The surface this binder covered was a stretch of β-strands and their adjoining loops, rich in aromatic and methionine side chains, with charged residues scattered among them. It belongs to a bacterial DUF1579 domain-containing protein, of which the sequence here may be a single domain. All structures and outcomes below were computed, with nothing measured in the lab.

Target sequence: MSAEEKAMMEAYAKAATPGKQHQWLASKAGKWEFSGKFWMDPSKPATTSSGTVERTPILGGRVLAEKVSSPGFWGQPFEGYGLAGYDNVTGEFWGTWNDSMGTGVMISTGKCDDKGACTHKGEFVDPLTGKKKASRMTSRDEGADREVHEAFDQGPDGKEFKSMELVYTRKK

Starting design, a 72-residue minibinder: MKPFFRGFSPNVANILLFLVVMLPVAKASTDPEEREEFRDMIRYAKKLANADPEDRDKYKKLADLIMREFES

Computed backbone of the complex, before any changes:
Amino acid sequence: MSAEEKAMMEAYAKAATPGKQHQWLASKAGKWEFSGKFWMDPSKPATTSSGTVERTPILGGRVLAEKVSSPGFWGQPFEGYGLAGYDNVTGEFWGTWNDSMGTGVMISTGKCDDKGACTHKGEFVDPLTGKKKASRMTSRDEGADREVHEAFDQGPDGKEFKSMELVYTRKK
Amino acid sequence: MKPFFRGFSPNVANILLFLVVMLPVAKASTDPEEREEFRDMIRYAKKLANADPEDRDKYKKLADLIMREFES
């Protein structure tokens, strides 16, 4: 087998085989609770939310599925569903998000360091304009049982501010 | 009212989507505080539209349409 032929085989084996990033994602499996803070107007106090999260490793540990449930608003329960993974070829973490508010999907890509601090760009299509929009999001581990997720959006003056903070805490 | 979760942050597109989806529920509400909260979100969406000059007028037109339907 030539060096070129060996390299071709190894590229496909790498793409197919879950590694340490997949193991790290799978370690987050189980039941979690979240508490959230949301800033619509950056000059005003945050509003709050809470709910539950259930995470399940699927596809032989290649993907982590996440189901979010909340009592919702005015008698209308909220459900959300996300997938998280890592592409060995691109070297990027990726994610998807869908929820009970619509049919669109948010697709994200990002990088995480070896301490579990991540930065992602989430892209979605604006239903009004048909244009792609993006949000900047970060996450970090604070031990094995706590995560902090943040999102950053533009305010009315066009300046970015932290618009969302979710704290996930493992139930067991 | 706390519609925002992982993957659904409070940007102008998501706020407007929430308002359209929840419009029938808000119209049916008999709680004055809930109704005023819905109006406040519409007003904020109009203000937030200024952050996107290219599509500002479209966002404001939609927010005005939501308010008109809510009050009808």

The binder began with an N-terminal loop, followed by three helices. In the starting model, the loop lay along the target's strands, the first two helices met target Met40, Phe73, Trp74 and Met101, and the region around the start of the third helix reached target Asp126, Lys131 and Lys133. Each round edited the best design so far, which I'll call the parent sequence.

Round 1 tried Asn11→Gly, and predicted affinity was about the same. Binder Asn11, just ahead of the first helix, had only grazed target Phe124, Ser135 and Asp153, and glycine kept a faint contact with Asp153. The binder settled differently, with its Met1 leaving target Phe73 for Arg55, Leu64 and His149. The asparagine side chain apparently contributed little in this arrangement, and the edit was not kept.

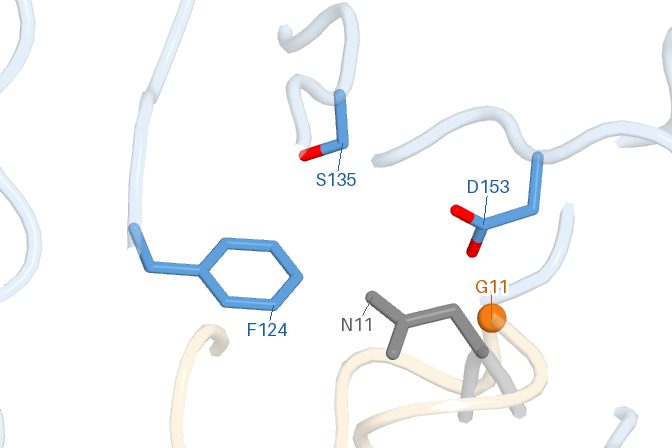
Asn11→Gly beside target Phe124, Ser135 and Asp153, with the old side chain in gray, the new one in orange and target residues in blue. Dashes in these pictures mark polar contacts in a single prediction; the text follows the consensus of the predictions, so the two can differ.

Round 2, Lys2→Val/Ser9→Gly, gave a design expected to bind about as well as the parent sequence. Both positions sat in the N-terminal loop. Lys2 had rested against target Thr47, Thr48 and Ser49, whereas valine met target Phe38. Ser9 had hydrogen-bonded to target Asp153 and touched Met164, while glycine only brushed Asp153. Either the changes offset each other or neither mattered much, and both were dropped.

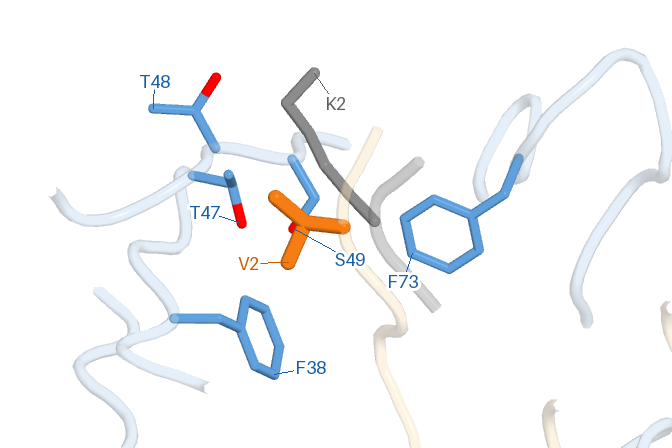
Lys2→Val, shown with target Phe38, Thr47, Thr48, Ser49 and Phe73.

With Pro10→Gly in round 3, predicted affinity was higher. The loop proline had leaned on target Ser163, and glycine instead made a backbone hydrogen bond to target Asp153. Proline has no amide hydrogen to donate and restricts the backbone, so glycine plausibly supplied both a donor and the freedom to position it. Nearby, binder Phe8 left target Met101 for Ser163 and Met164, and binder Ser9 reached target Phe124. This design became the parent sequence.

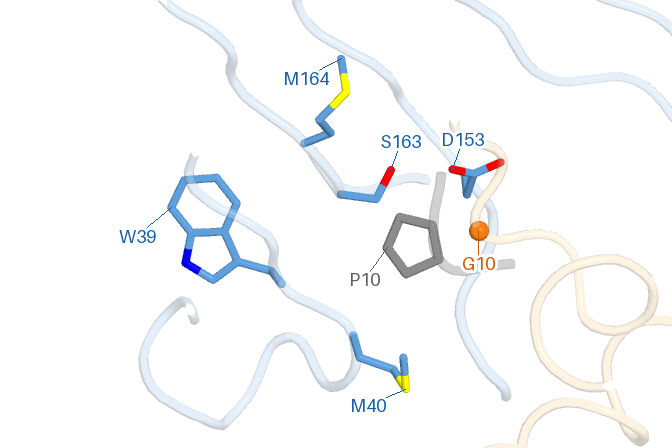
Pro10→Gly, shown with target Trp39, Met40, Asp153, Ser163 and Met164.

Ile15→Trp, in round 4, left predicted affinity essentially unchanged. This first-helix position lay against target Met40 with either side chain, so the much larger ring found no new partner. The binder did reposition, bringing its Met1 and Pro3 to target His149 and its Phe4 to target Trp97, but with no net benefit. Isoleucine stayed.

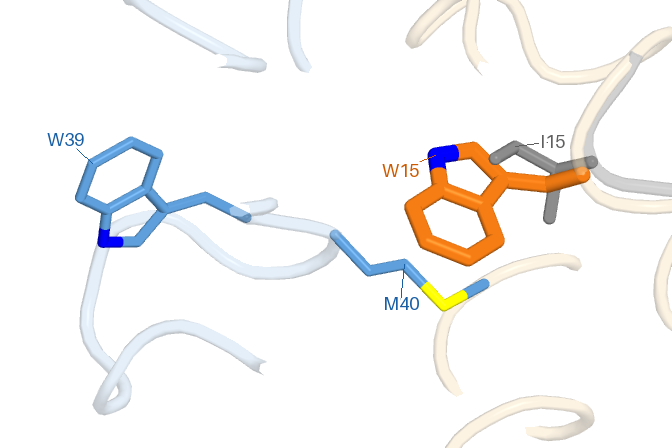
Ile15→Trp, shown with target Trp39 and Met40.

Round 5 made the binder edit Phe38→Leu, and the result was expected to be a stronger binder. Both residues, on the second helix, contacted target Trp74. The larger differences lay elsewhere: the binder reseated, its Pro3 gained target Trp97, His149 and Tyr168, and its Lys2, Phe4 and Phe8 gave up some earlier contacts. A smaller hydrophobic residue beside Trp74 may have allowed a better overall fit, although the local contact alone did not explain the gain. Leu38 was carried forward.

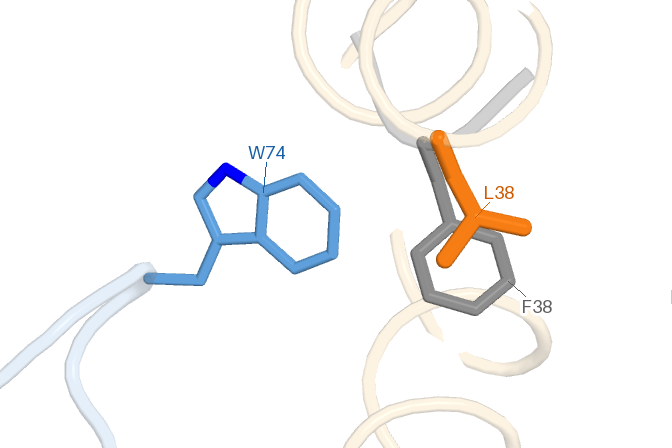
Binder Phe38→Leu, shown with target Trp74.

Predicted affinity was lower after Leu17→Gln in round 6. Leucine, on the first helix, had made only light contact with target Met101, and glutamine formed a hydrogen bond to that residue's backbone. Meanwhile binder Pro3, Phe4 and Phe5 lost contact with target His149, Met106 and Met164, respectively. A polar amide must shed water to sit beside a methionine, and the new bond probably failed to repay that cost and the poorer fit of the loop. The parent sequence kept leucine.

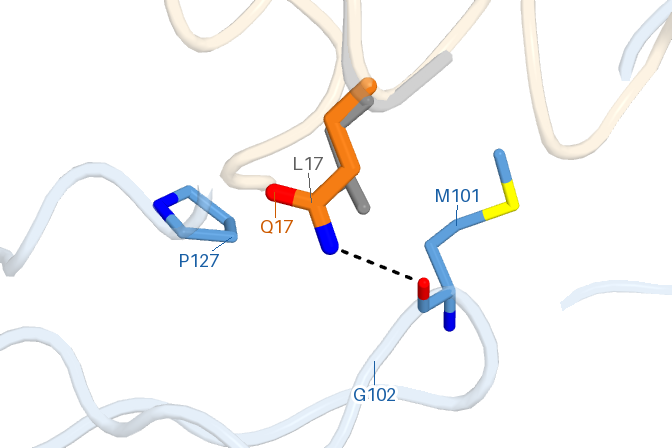
Leu17→Gln, shown with target Met101, Gly102 and Pro127.

Round 7 tested Ile15→Leu, with no real change in predicted affinity. Leucine reached target Met40 less well than isoleucine had. Taken with the tryptophan result, this suggested that the position accepted hydrophobic side chains of quite different shapes without rewarding either substitute. The edit was set aside.

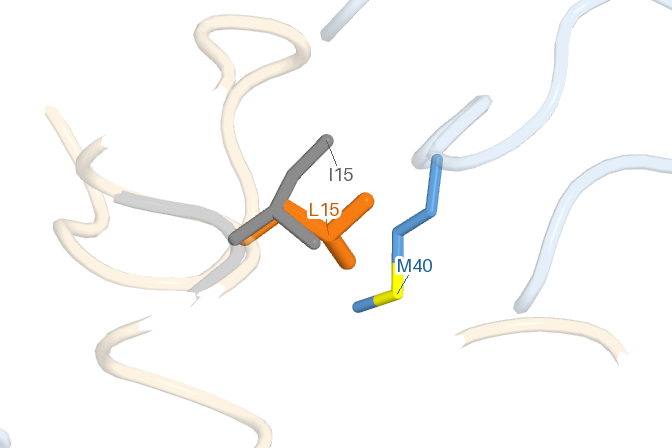
Ile15→Leu, shown with target Met40.

The Val25→Tyr design of round 8 was expected to be a weaker binder. Valine, further along the first helix, had touched target Trp74 and Gln76, while tyrosine retained only Gln76. Back in the loop, binder Arg6 lost its hydrogen bonds to target Asp99 and Val125, and binder Pro3 came away from target Trp97. The ring may have been too bulky to sit beside Trp74, disturbing the fit some distance away. Valine was retained.

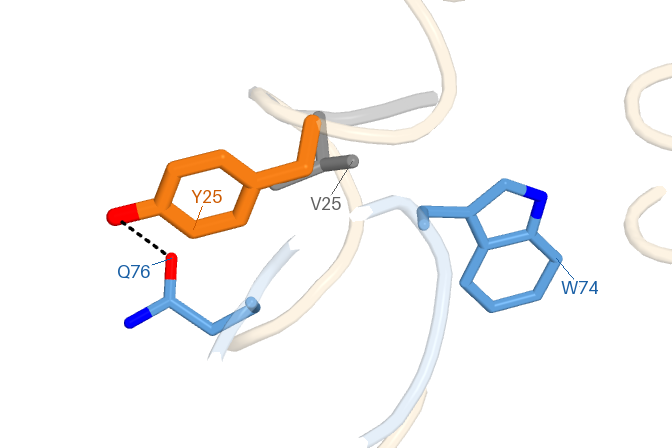
Val25→Tyr, shown with target Trp74 and Gln76.

Round 9 combined Gly7→Met/Ala51→Ser, and predicted affinity held level. Gly7 in the loop had only skimmed target Met40 and Met101, whereas methionine settled against target Phe78 and Met101. However, binder Phe8 lost Phe78, so one hydrophobic contact may simply have replaced another. At the end of the second helix, Ala51 had rested on target Pro156, and serine made only slight contact with Gly155 and Pro156. The pair was not adopted.

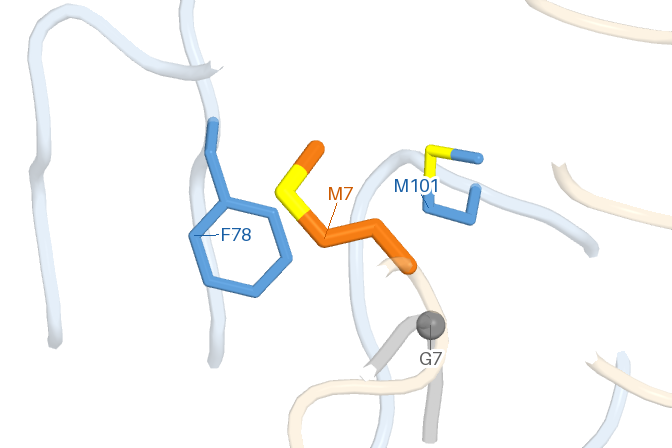
Gly7→Met, shown with target Phe78 and Met101.

Round 10 combined Val12→Ile/Ala51→Ser, and predicted affinity rose. Position 12, on the first helix, made only marginal contact with target Lys133 before and after, and Ser51 again sat loosely by target Gly155 and Pro156. These contacts did not account for the improvement. Isoleucine might have filled space within the binder better, but neither edit was tested alone, so neither could be given the credit. Both entered the parent sequence.

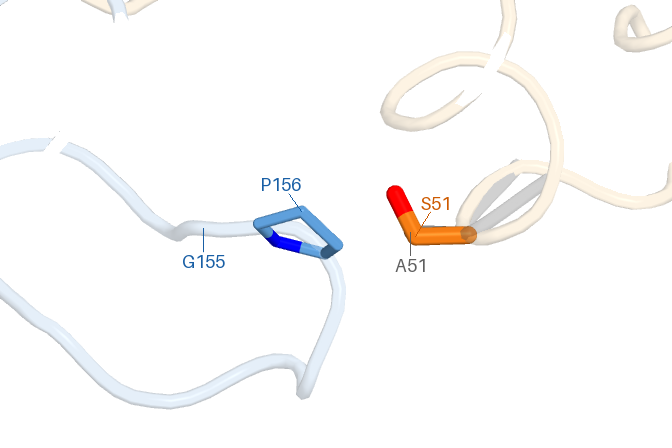
Ala51→Ser, shown with target Gly155 and Pro156.

Phe4→Asp, in round 11, produced what was expected to be a weaker binder. By now this loop phenylalanine lay among target Trp97, Met106, Phe124, Ser135, Met137 and Met164. Aspartate preserved the backbone hydrogen bond to Trp97 and still touched Trp97 and Met106, but lost the rest. Placing a short, charged side chain in such a greasy pocket was the likely problem, and the edit was rejected.

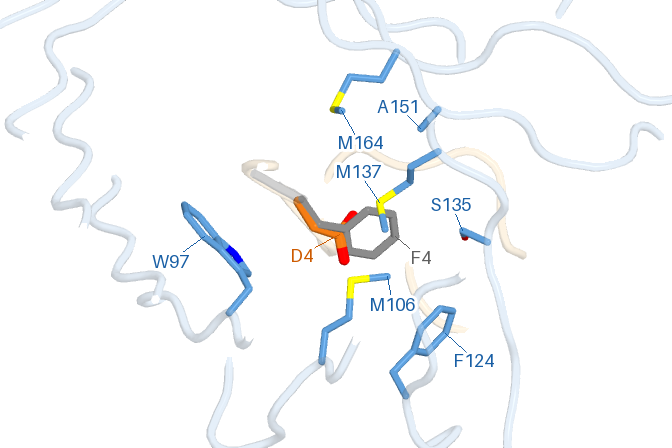
Phe4→Asp, shown with target Trp97, Met106, Phe124, Ser135, Met137, Ala151 and Met164.

In round 12, Asp40→Ala made little difference to predicted affinity. The second-helix aspartate had formed a salt bridge with target Lys44, while alanine had no consistent partner on the target. Binder Phe8 also picked up target Met40. Salt bridges near solvent often add little because water competes for both charges, which may have been the case here. The parent sequence was unchanged.

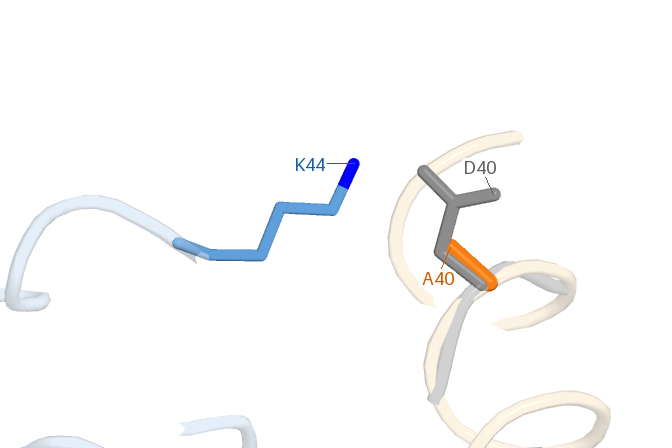
Binder Asp40→Ala, shown with target Lys44.

Round 13 brought Lys2→Arg, and the design was expected to be neither a stronger nor a weaker binder. In this parent sequence, lysine lay along target His120 and Met137 and hydrogen-bonded to Ser139. Arginine kept the same two neighbors and moved the hydrogen bond to His120. It looked like an even trade between long, positively charged side chains, and lysine remained.

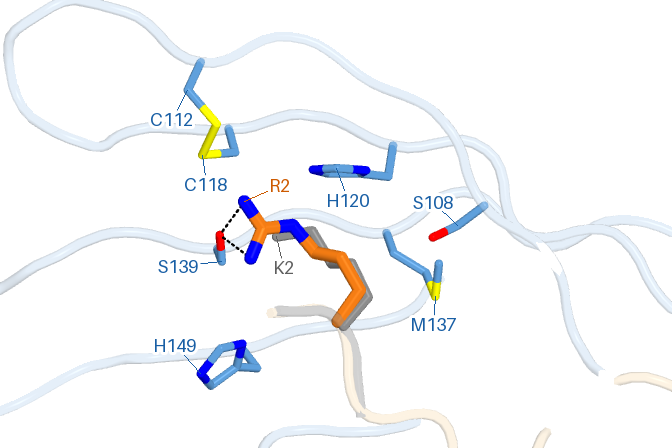
Lys2→Arg, shown with target Ser108, Cys112, Cys118, His120, Met137, Ser139 and His149.

Predicted affinity was also steady with Phe8→Tyr in round 14. The loop phenylalanine had sat among target Phe38, Phe73 and Phe78. Tyrosine kept Phe38 and Phe73, exchanged Phe78 for Met40, and added a hydrogen bond to the Phe73 backbone. The hydroxyl was accommodated, but its bond seemingly only made up for what was given away. The edit was not carried forward.

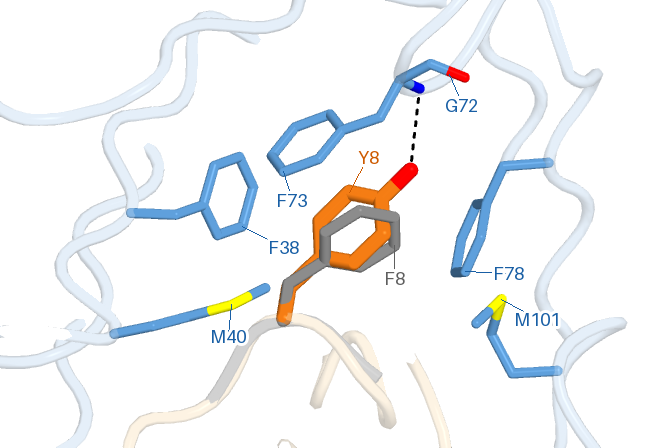
Phe8→Tyr, shown with target Phe38, Met40, Gly72, Phe73, Phe78 and Met101.

Round 15 tried Asn11→Tyr/Asn14→Val, and predicted affinity was far lower. Both asparagines, around the start of the first helix, had touched target Phe124, and both replacements still did. Tyr11 even added target Lys133, Asp153 and a hydrogen bond to the Ala134 backbone. But binder Phe4 lost target Met106 and its backbone bond to Trp97, moving toward Phe34, Phe78 and Leu166, while binder Lys2 lost its bond to target Ser139. The added bulk may have pushed the loop out of place, though the two edits could not be separated. Both were discarded.

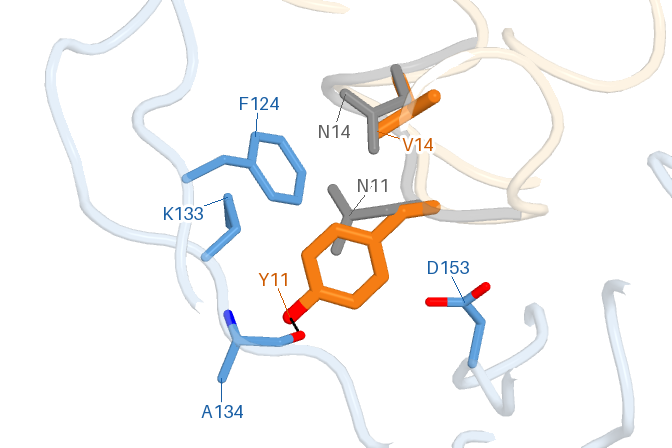
Asn11→Tyr/Asn14→Val, shown with target Phe124, Lys133, Ala134 and Asp153.

With Tyr44→Arg in round 16, the design was expected to be a much weaker binder. From the second helix, tyrosine had bridged separate target loops, touching Met40, Asp41, Pro42 and Pro156 and hydrogen-bonding to the Met40 backbone. Arginine kept only a contact with Met40, and binder Pro3 and Phe4 lost some of their partners too. A flexible, charged chain probably could not replace a flat ring between prolines, and nearby target Lys44 may have made a positive charge less welcome. Tyrosine stayed.

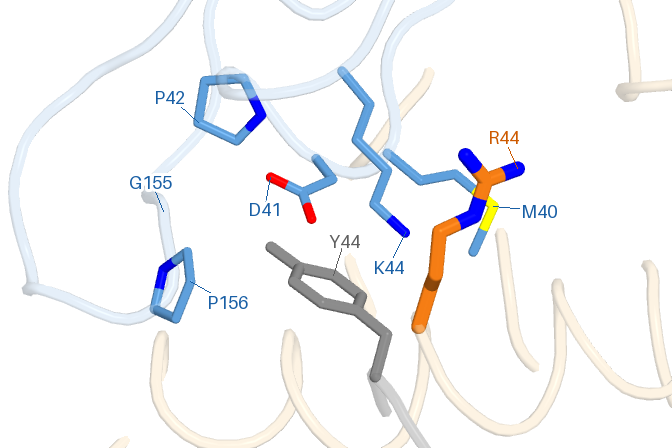
Binder Tyr44→Arg, shown with target Met40, Asp41, Pro42, Lys44, Gly155 and Pro156.

Round 17, Lys2→Phe/Phe4→His, left predicted affinity roughly where it had been. Of the target residues around Phe4, histidine retained only Met164, and the backbone bond to Trp97 was gone. Phe2 left the lysine's site for target Leu64, Glu66, Gly82, Leu83 and Ala84, largely the patch binder Met1 had occupied, and Met1 moved to target Trp24, Leu25 and Ser108. These new contacts may have compensated, suggesting that Phe4 was replaceable if the N-terminus found another hydrophobic hold. The pair was not kept.

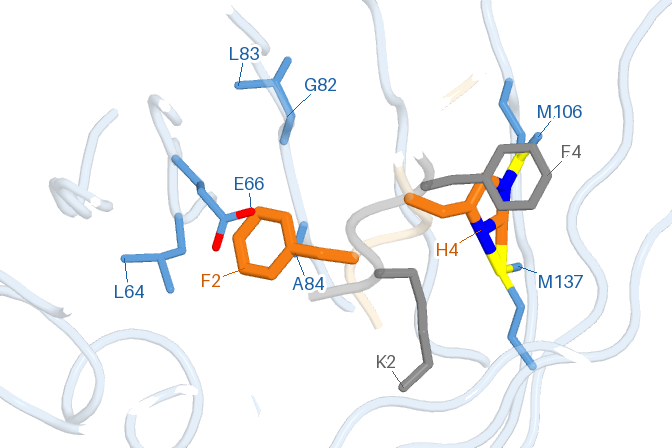
Lys2→Phe/Phe4→His, shown with target Leu64, Glu66, Gly82, Leu83, Ala84, Met106 and Met137.

After Met1→Asn in round 18, predicted affinity was again comparable. Methionine had touched target Arg55, Leu64, Glu66, Leu83 and Ala84, with a backbone hydrogen bond to His149. Asparagine covered less surface but hydrogen-bonded to Glu66 and the Ala84 backbone. This mixed patch seemed to accept either polar or nonpolar partners, and the parent sequence stood.

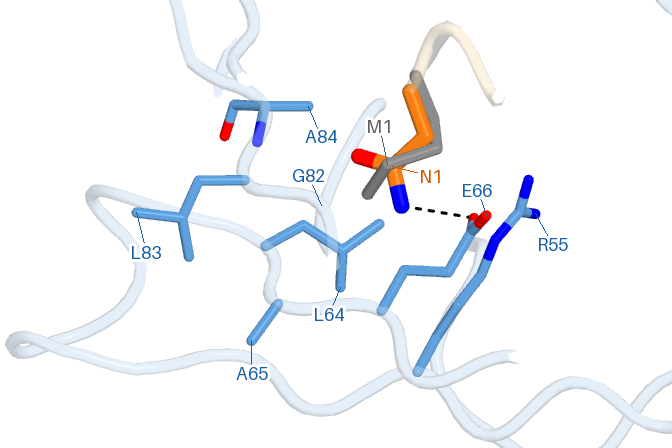
Met1→Asn, shown with target Arg55, Leu64, Ala65, Glu66, Gly82, Leu83 and Ala84.

The best design overall came from round 10 and carried Pro10→Gly/Val12→Ile/Phe38→Leu/Ala51→Ser. Its predicted affinity was far higher than that of the start, and its interface was modelled with confidence.

Final sequence: MKPFFRGFSGNIANILLFLVVMLPVAKASTDPEEREELRDMIRYAKKLANSDPEDRDKYKKLADLIMREFES

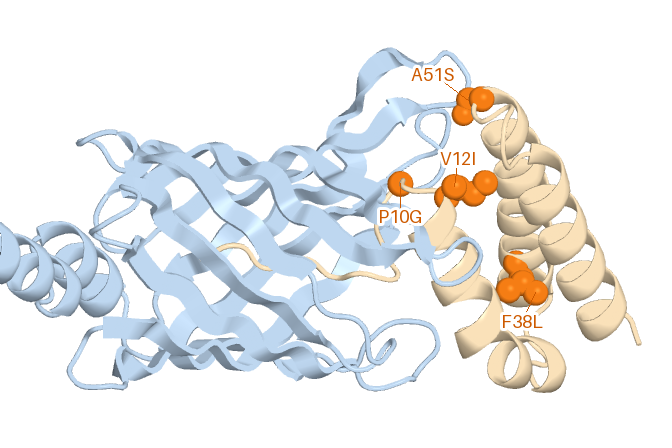
The whole final complex, with the target in pale blue, the binder in pale orange and side chains that differ from the start as orange spheres.

For this target, the predictions favored a binder whose N-terminal loop laid hydrophobic side chains across the strands. Binder Pro3, Phe4 and Phe5 surrounded target Trp97, while an aromatic residue at position 8 met target Phe38 and Phe73. Backbone hydrogen bonds from binder Phe4, Arg6 and Gly10 to target Trp97, Asp99 and Asp153 held the loop in the model, with glycine preferred over proline at position 10. On the helices, the predictions favored Tyr44 between target Met40 and Pro156, Leu17 by target Met101, and modestly sized hydrophobic residues at positions 25 and 38 near target Gln76 and Trp74. Ile12 and Ser51 were supported only as a pair.

Binder positions 1, 2, 15 and 40 tolerated the substitutions tried. The changes to avoid, going by the predictions, were a negative charge at position 4, glutamine at 17, a bulky ring at 25 and, above all, arginine at 44 or the Tyr11/Val14 combination. An extra hydrogen bond did not by itself raise predicted affinity, and every design expected to be weaker had lost contacts in the N-terminal loop, so that loop is worth checking even after a distant edit.